# Changing a nanobody against a Synergistales phosphomannomutase

The starting design was a nanobody (VHH) that sat against a largely helical face of phosphomannomutase from Synergistales. All structures and binding effects described here were computed rather than measured.

Target sequence: MLSDIPVYYSTAETRVPCSEETKFEVIEKIKESALKDFDAITVDGVRILYPRGWGLVRASNTQPVLVARAEGKTQKDLEEYAADLKYRMMKAGVEDFDWEY

Starting nanobody: QVQLVETGGGSVQAGDSLTLSCAASERISSIALLGWYRQVPGKEREPVAALLVRSGRTNYADSVEGRFTISRDNAKNTMYLRMSSLKPEDTAVYYCAAIALSSGGRLVTYWGQGTQVTVSS

The predicted pose of the binder on its target:
């Protein structure tokens, strides 16, 4: 049973400072950026659907942070998708951060 | 220790073109993203252009799309930002950046020290 589940490479859930006043506007900017290039699920923040993985970012309901995570089918896929998601986050106004693993 | 160095900045007139170069002090073997950012005093640094190294996909800020082109010369370990149809609003310090694996196996961002671009009307 579990052996049939695909193995993905992932970051850890990464908490990134983002003010209460702007965090939802930042999420909207990330959605707009992502939808120009990829499909995305936008029910809770944005989950960008990459060809071989995904990136997720959402605003915390209780803290002034965004919560982000990326997965890829291979290590190289993960590296690309994590870098892309970080770039879009910074484009939306997030300060530089390092992924957790 | 990787260090990025920007060159090619300067003062030009509106409508001119300028090409920025970014060289690394040593070859970076596992780069995921190469980017250009810019900063105007009193404002946060903003992304301008990105190149996803593996896929070749590019992404540009809306304000520069169609005017700026990011590219890479893999043999020289150098990236470029070709800027055309420059506007006074493009005046900023431009930084190159690389998101790459560190020796610890984690993605980190390496930043350059910046080069000034000034566009007069």
């Amino acid at each position: 049973m579990l052996s049939d589940i695909p193995v993905y490479y992932s970051t850890a859930e990464t908490r990134v400072p983002c003010s209460e006043e702007t965090k939802f506007e930042v999420i909207e900017k990330i959605k707009e950026s992502a939808l120009k290039d990829f499909d995305a699920i936008t029910v809770d923040g944005v989950r960008i659907l990459y060809p071989r993985g995904w990136g997720l970012v959402r605003a915390s309901n209780t803290q002034p942070v965004l919560v982000a995570r990326a997965e890829g089918k291979t290590q190289k896929d993960l590296e690309e998708y994590a870098a892309d998601l970080k770039y879009r986050m910074m484009k939306a106004g997030v300060e530089d951060f390092d992924w957790e693993y | 220790q990787v260090q990025l160095v920007e060159t090619g900045g300067g003062s030009v007139q509106a409508g001119d073109s300028l090409t920025l170069s970014c060289a690394a002090s040593e070859r970076i073997s596992s780069i995921a993203l190469l980017g250009w950012y810019r900063q105007v005093p009193g404002k946060e640094r903003e992304p301008v252009a990105a190149l996803l190294v593996r896929s070749g996909r590019t992404n540009y800020a809306d304000s520069v799309e169609g005017r700026f082109t990011i590219s890479r010369d893999n043999a020289k370990n150098t990236m470029y930002l070709r800027m055309s149809s420059l506007k006074p609003e493009d005046t900023a310090v431009y930084y190159c950046a690389a998101i790459a694996l560190s020796s610890g196996g984690r993605l980190v961002t390496y930043w350059g020290q910046g080069t000034q671009v000034t566009v007069s009307s």

Numbering runs sequentially along each chain, without an antibody scheme. The binder's Leu33, Pro47 and Ala50 gathered around target Tyr87. Its CDR2 loop met the target's acidic Asp77, Glu80 and Asp84, while CDR3 reached target Glu79, Ala83, Lys86 and Tyr101. Each step was compared with the baseline, meaning the best design up to that point.

## 1. Val108→Arg

Changing Val108→Arg in CDR3 left the design level with the baseline in silico. Valine had made no consistent contact, and arginine only grazed target Lys86 and Asp98, apparently too lightly to matter. The change was not kept.

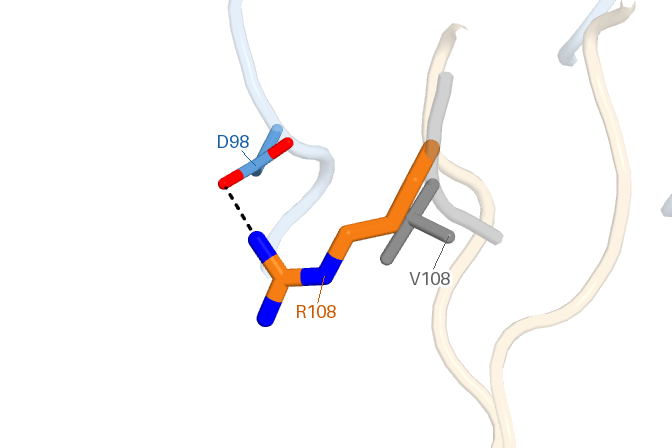
Val108→Arg near target Asp98, with the old side chain gray, the new one orange and the target blue. Each close-up shows one of several predicted models, with close polar atoms joined by dashes; a bond that most other predictions lack is treated as absent in the text.

## 2. Asn59→Leu

With Asn59→Leu in CDR2, the design underperformed in silico and was set aside. Both side chains lay against target Tyr87, but only asparagine could hydrogen-bond to target Lys91. Since the two are similar in size, the lost polar contact was the likely cost.

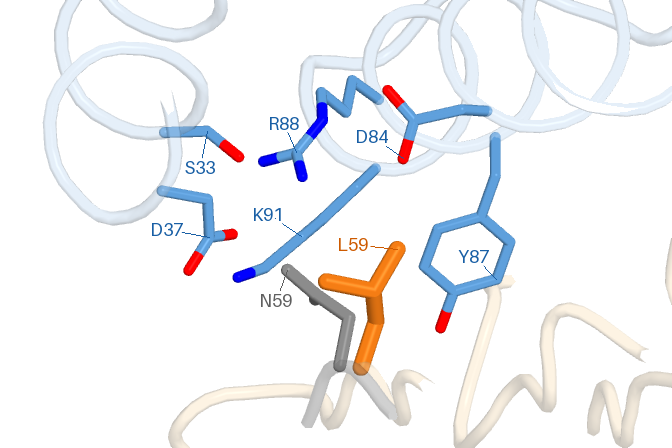
Asn59→Leu among target residues including Asp37, Tyr87 and Lys91.

## 3. Arg54→Leu

The CDR2 change Arg54→Leu outperformed the start in silico and gave a new baseline. Arginine had rested on target Lys76 and formed a salt bridge with target Asp77. Leucine gave up the bridge but touched both Lys76 and target Glu80, and backbone hydrogen bonds now linked binder positions 54 and 55 to Glu80. The shorter side chain may have let the loop settle more snugly against the helix.

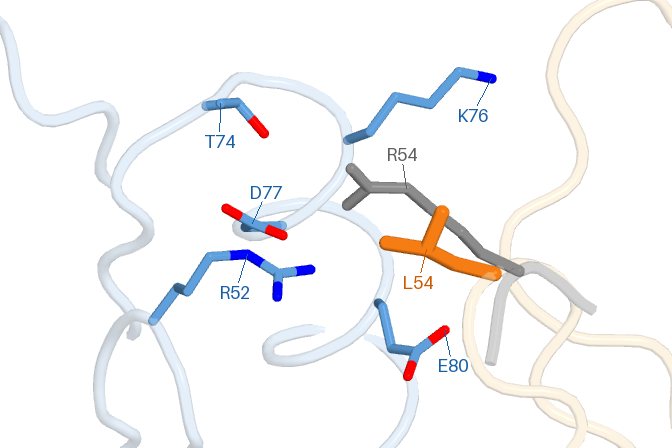
Arg54→Leu beside target Lys76, Asp77 and Glu80.

## 4. Arg57→Ile

Arg57→Ile, also in CDR2, underperformed by a wide margin in silico and was dropped. Isoleucine stayed against target Phe38 but could not keep arginine's salt bridge to target Asp37. Binder Asn59 gained a hydrogen bond to Asp37, while binder Ser30 lost its bonds to target Lys76 and Glu79, and binder Leu107 its backbone bond to target Tyr101. These distant losses suggested a disturbance across the interface.

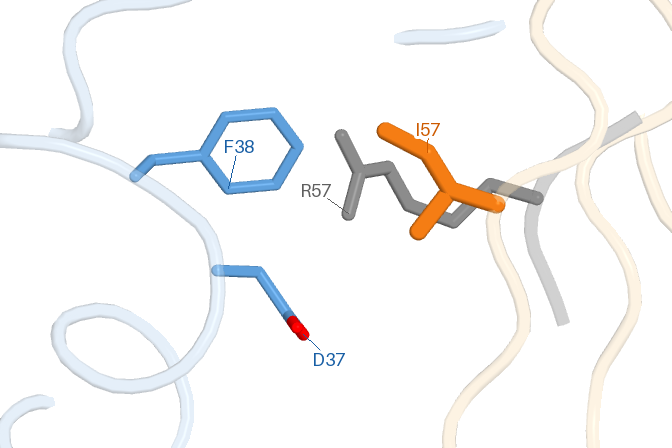
Arg57→Ile with target Asp37 and Phe38.

## 5. Thr109→Val

The design carrying Thr109→Val in CDR3 greatly underperformed in silico, so the baseline stood. Threonine had hydrogen-bonded to target Lys86, and valine has a methyl group in place of the necessary hydroxyl. This baseline may have depended on that bond, but the variant could not be placed reliably on the target.

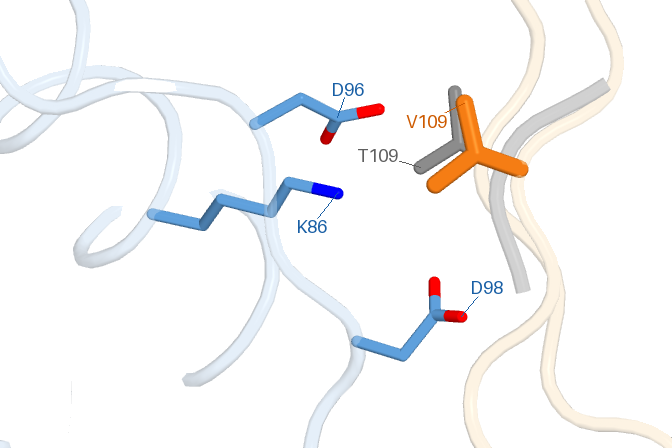
Thr109→Val laid onto the earlier design's pose, near target Lys86, Asp96 and Asp98.

## 6. Ala32→Pro

In CDR1, Ala32→Pro roughly matched the baseline in silico and was not adopted. Proline leaned on target Glu79 as alanine had. Binder Arg57 gained a hydrogen bond to the backbone of target Asp37, and binder Asn59 gained bonds to Asp37 and target Tyr87. However, binder Ser30 lost its bonds to target Lys76 and Glu79, and binder Tyr37 left target Met90. The gains and losses seemed to cancel.

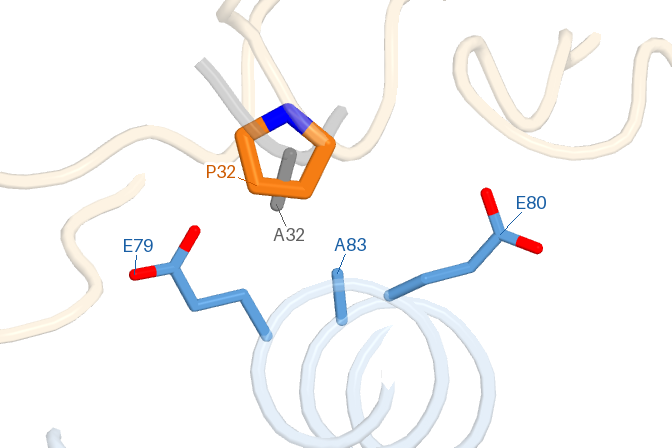
Ala32→Pro next to target Glu79, Glu80 and Ala83.

## 7. Ser55→Gly

Ser55→Gly in CDR2 underperformed heavily in silico and was discarded. Serine had held target Glu80 through both side-chain and backbone hydrogen bonds. Glycine removes the hydroxyl and makes a loop more flexible. Either could have hurt, though no trustworthy arrangement of the complex emerged to distinguish them.

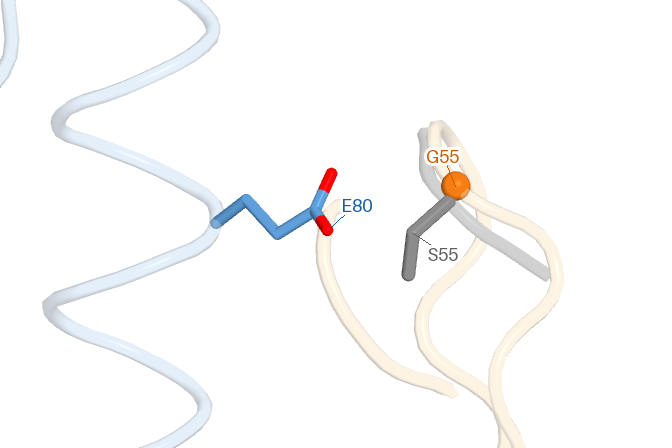
Ser55→Gly with target Glu80.

## 8. Arg57→Ile and Thr109→Val

Together, Arg57→Ile and Thr109→Val strongly underperformed in silico, as each had alone, and neither was kept. Ile57 touched target Phe38 and Val109 touched target Met90, but the salt bridge to target Asp37 and the hydrogen bond to target Lys86 were gone. Binder Asn59 and Leu107 also lost backbone hydrogen bonds. New nonpolar contacts apparently did not repay these polar losses.

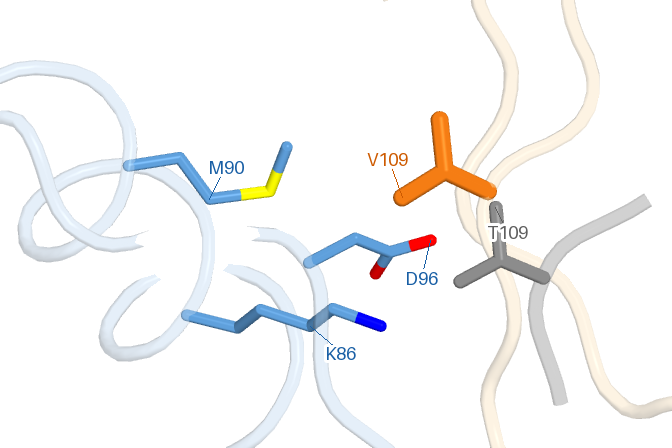
Thr109→Val near target Lys86, Met90 and Asp96.

## 9. Ile99→Phe and Thr109→Ala

The CDR3 pair Ile99→Phe and Thr109→Ala underperformed sharply in silico, leaving the baseline unchanged. Binder Ile99 had sat against target Ala83, where a phenyl ring might crowd the helix, and alanine could not supply threonine's hydrogen bond to target Lys86. The modelled placement was uncertain, and the blame could not be divided between the changes.

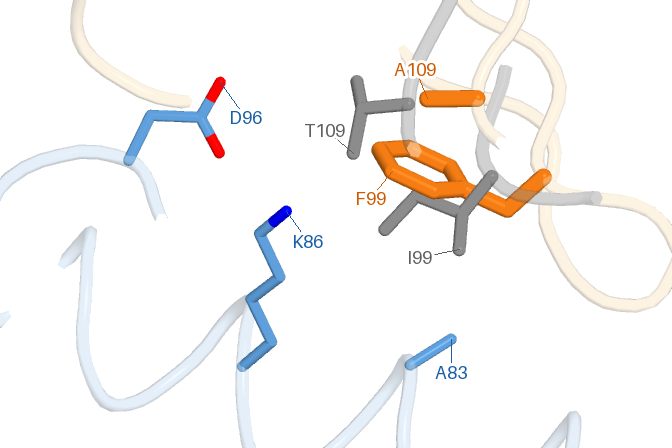
Ile99→Phe and Thr109→Ala with target Ala83, Lys86 and Asp96.

## 10. Ala32→Pro and Val108→Arg

Combining Ala32→Pro with Val108→Arg produced a design that outperformed the baseline in silico, and both changes were carried forward. Where valine had only brushed target Asp98, arginine formed a salt bridge with it. Proline remained against target Glu79, and the shifts elsewhere repeated those of step 6.

Since proline alone had been neutral on this same baseline, the new bridge was the likely source of the gain. Arginine had made no such bridge in step 1, so it may have needed binder Leu54, Pro32 or both to position it.

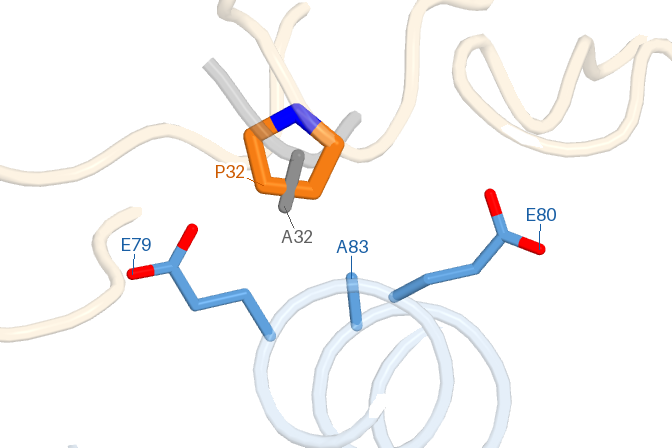
Ala32→Pro alongside target Glu79, Glu80 and Ala83.

## 11. Leu33→Glu

After Leu33→Glu in CDR1, the design underperformed severely in silico and was dropped. Leucine had nestled against target Ala83 and Tyr87, whereas the variant found no dependable position. Burying a carboxylate is costly, and this nonpolar patch, close to target Asp84, probably offered nothing in return.

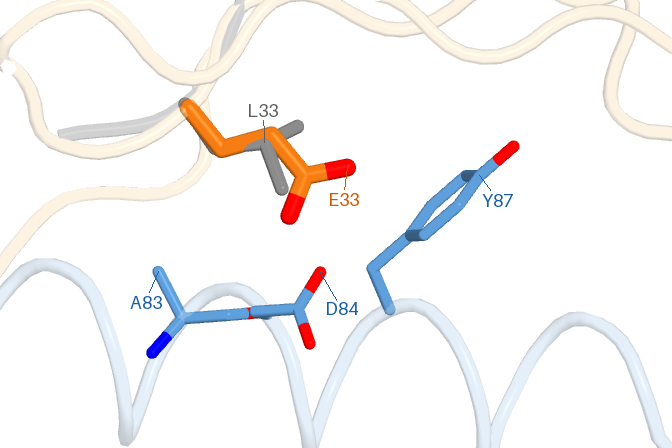
Leu33→Glu laid onto the earlier design's pose, by target Ala83, Asp84 and Tyr87.

## 12. Ser30→Tyr and Thr109→Lys

Ser30→Tyr in CDR1, paired with Thr109→Lys, greatly underperformed in silico, and the baseline held. Serine had only skimmed target Lys76, and tyrosine found no lasting partner. Threonine had by now been hydrogen-bonding to target Lys86 and Asp96, while lysine merely lay along target Met90. A positive charge near Lys86 may have been unfavorable, but neither change was tested alone.

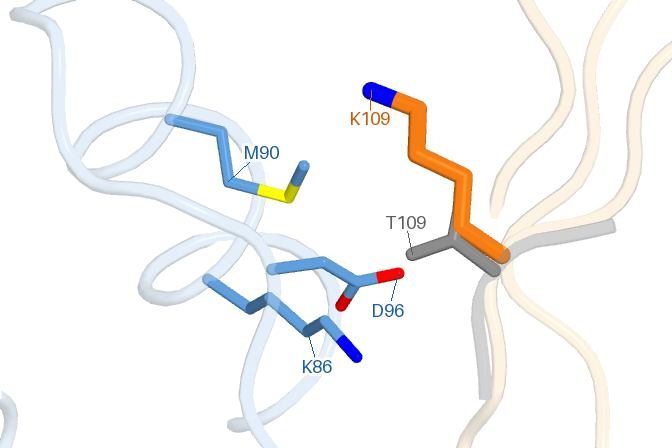
Thr109→Lys among target Lys86, Met90 and Asp96.

## 13. Thr109→Val

Applied to the current baseline, Thr109→Val outperformed it in silico and was kept. Valine exchanged the hydrogen bonds to target Lys86 and Asp96 for a hydrophobic contact with target Met90. Binder Tyr37 gained contact with target Tyr87 as binder Asn59 lost it, and binder Leu107 left target Glu79.

The same change had fared very badly in steps 5 and 8, and the Met90 contact had not rescued step 8. The binder now carried Pro32 and Arg108, so perhaps the bridge to target Asp98 anchored CDR3 and made the hydroxyl dispensable. The value of a change depended on the sequence around it.

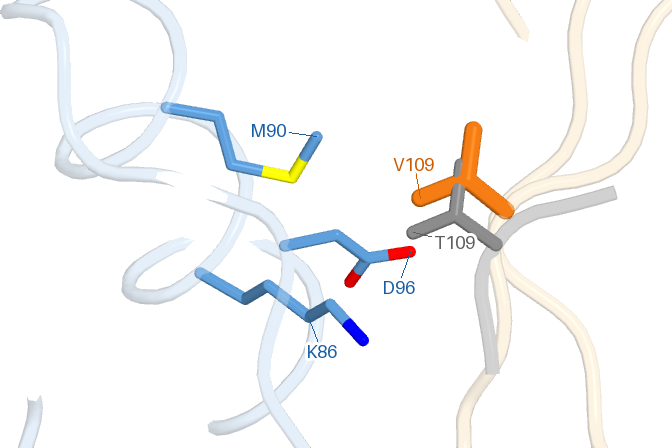
Thr109→Val with target Lys86, Met90 and Asp96.

## 14. Leu107→Val

Shortening a CDR3 side chain through Leu107→Val made the design underperform by a large margin in silico, so leucine stayed. Both residues touched target Ala83 and made a backbone hydrogen bond to target Lys86, but valine met target Trp99 instead of Ala82. Binder Asn59 also replaced binder Tyr37 against target Tyr87. Leucine's reach may have mattered, although these modest shifts did not fully explain the size of the loss.

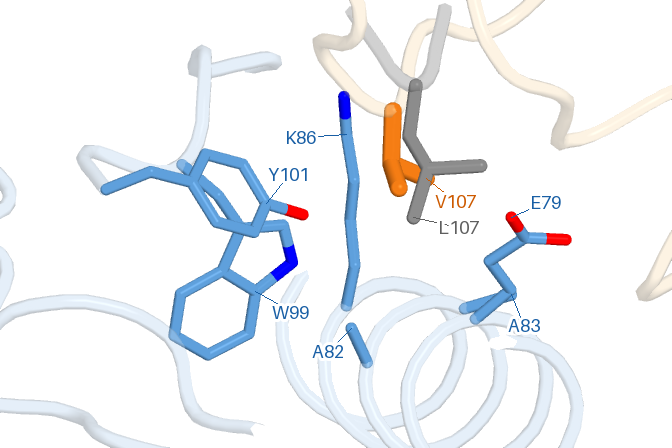
Leu107→Val among target residues including Ala82, Ala83, Lys86 and Trp99.

## 15. Arg57→Thr

Arg57→Thr performed on a par with the baseline in silico and was not taken up. Threonine preserved the contact with target Phe38 but lost the hydrogen bond to the backbone of target Asp37. A hydrogen bond from binder Asn59 to target Tyr87 and a salt bridge from binder Arg106 to target Asp98 may have compensated.

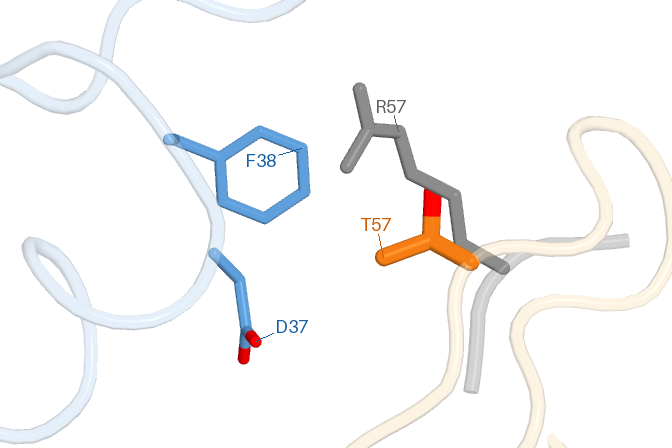
Arg57→Thr beside target Asp37 and Phe38.

## 16. Pro32→Lys and Leu54→Lys

With Pro32→Lys and Leu54→Lys, the design underperformed badly in silico and was discarded. Proline had rested on target Glu79, and leucine on target Lys76 with a backbone bond to target Glu80. Lysines might seem suited to those glutamates, yet no reliable complex was predicted. Crowding at position 32 or repulsion from Lys76 could have contributed, but the two changes were not separated.

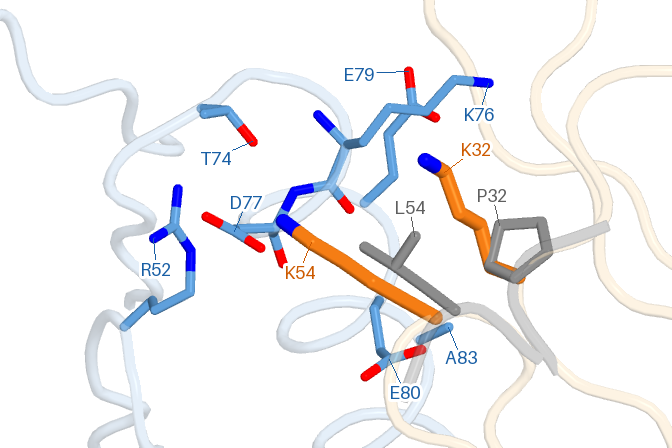
Pro32→Lys and Leu54→Lys laid onto the earlier design's pose, near target Lys76, Asp77, Glu79 and Glu80.

## 17. Arg57→Glu

The charge reversal Arg57→Glu came out about even with the baseline in silico and was not retained. Like threonine, glutamate stayed on target Phe38 and lost the bond to target Asp37, while binder Arg106 traded its hydrogen bond to the backbone of target Trp99 for a salt bridge with target Asp98. Positive charge at position 57 therefore seemed unnecessary here. Isoleucine had been tested on an earlier baseline, where Arg57 still had a salt bridge to lose.

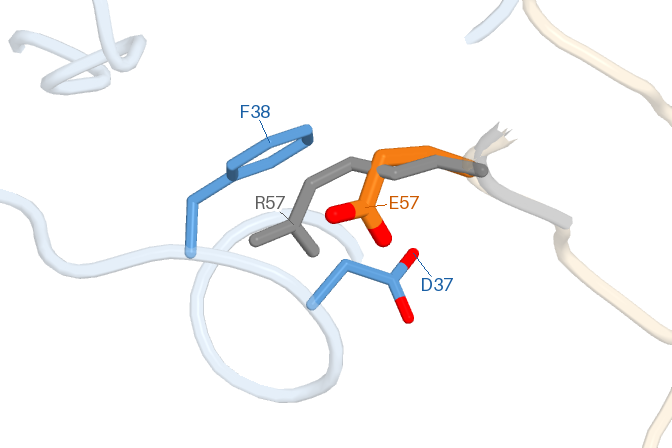
Arg57→Glu near target Asp37 and Phe38.

## The resulting design and what the predictions favor

The best design came from step 13. It carried Ala32→Pro, Arg54→Leu, Val108→Arg and Thr109→Val, far outperformed the start in silico, and had a confidently predicted interface.

Final nanobody: QVQLVETGGGSVQAGDSLTLSCAASERISSIPLLGWYRQVPGKEREPVAALLVLSGRTNYADSVEGRFTISRDNAKNTMYLRMSSLKPEDTAVYYCAAIALSSGGRLRVYWGQGTQVTVSS

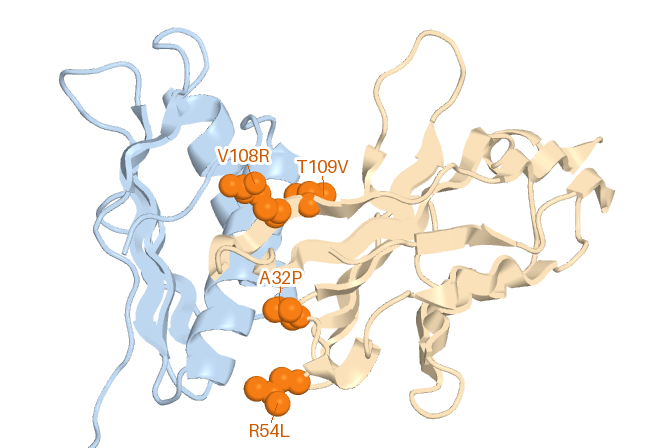
The whole final complex, with the target pale blue, the binder pale orange and the side chains that differ from the start as orange spheres.

The predictions favor aliphatic side chains over the target's Ala82, Ala83 and Tyr87, supplied by binder Leu33, Ile99 and Leu107. In CDR2, they favor leucine at 54 and serine at 55 to hold target Glu80, with asparagine at 59 hydrogen-bonding to target Lys91. In CDR3, they favor arginine at 108 paired with target Asp98. Valine at 109, against target Met90, was preferred only with binder Pro32 and Arg108 in place, and threonine was much better without them.

Binder position 57 accepted arginine, threonine or glutamate against target Phe38 in the final setting, though isoleucine fared poorly earlier. The predictions argue against an acidic residue at binder position 33, glycine at 55, leucine at 59 and valine at 107. They also disfavor paired lysines at 32 and 54, however inviting the target's acidic surface looks.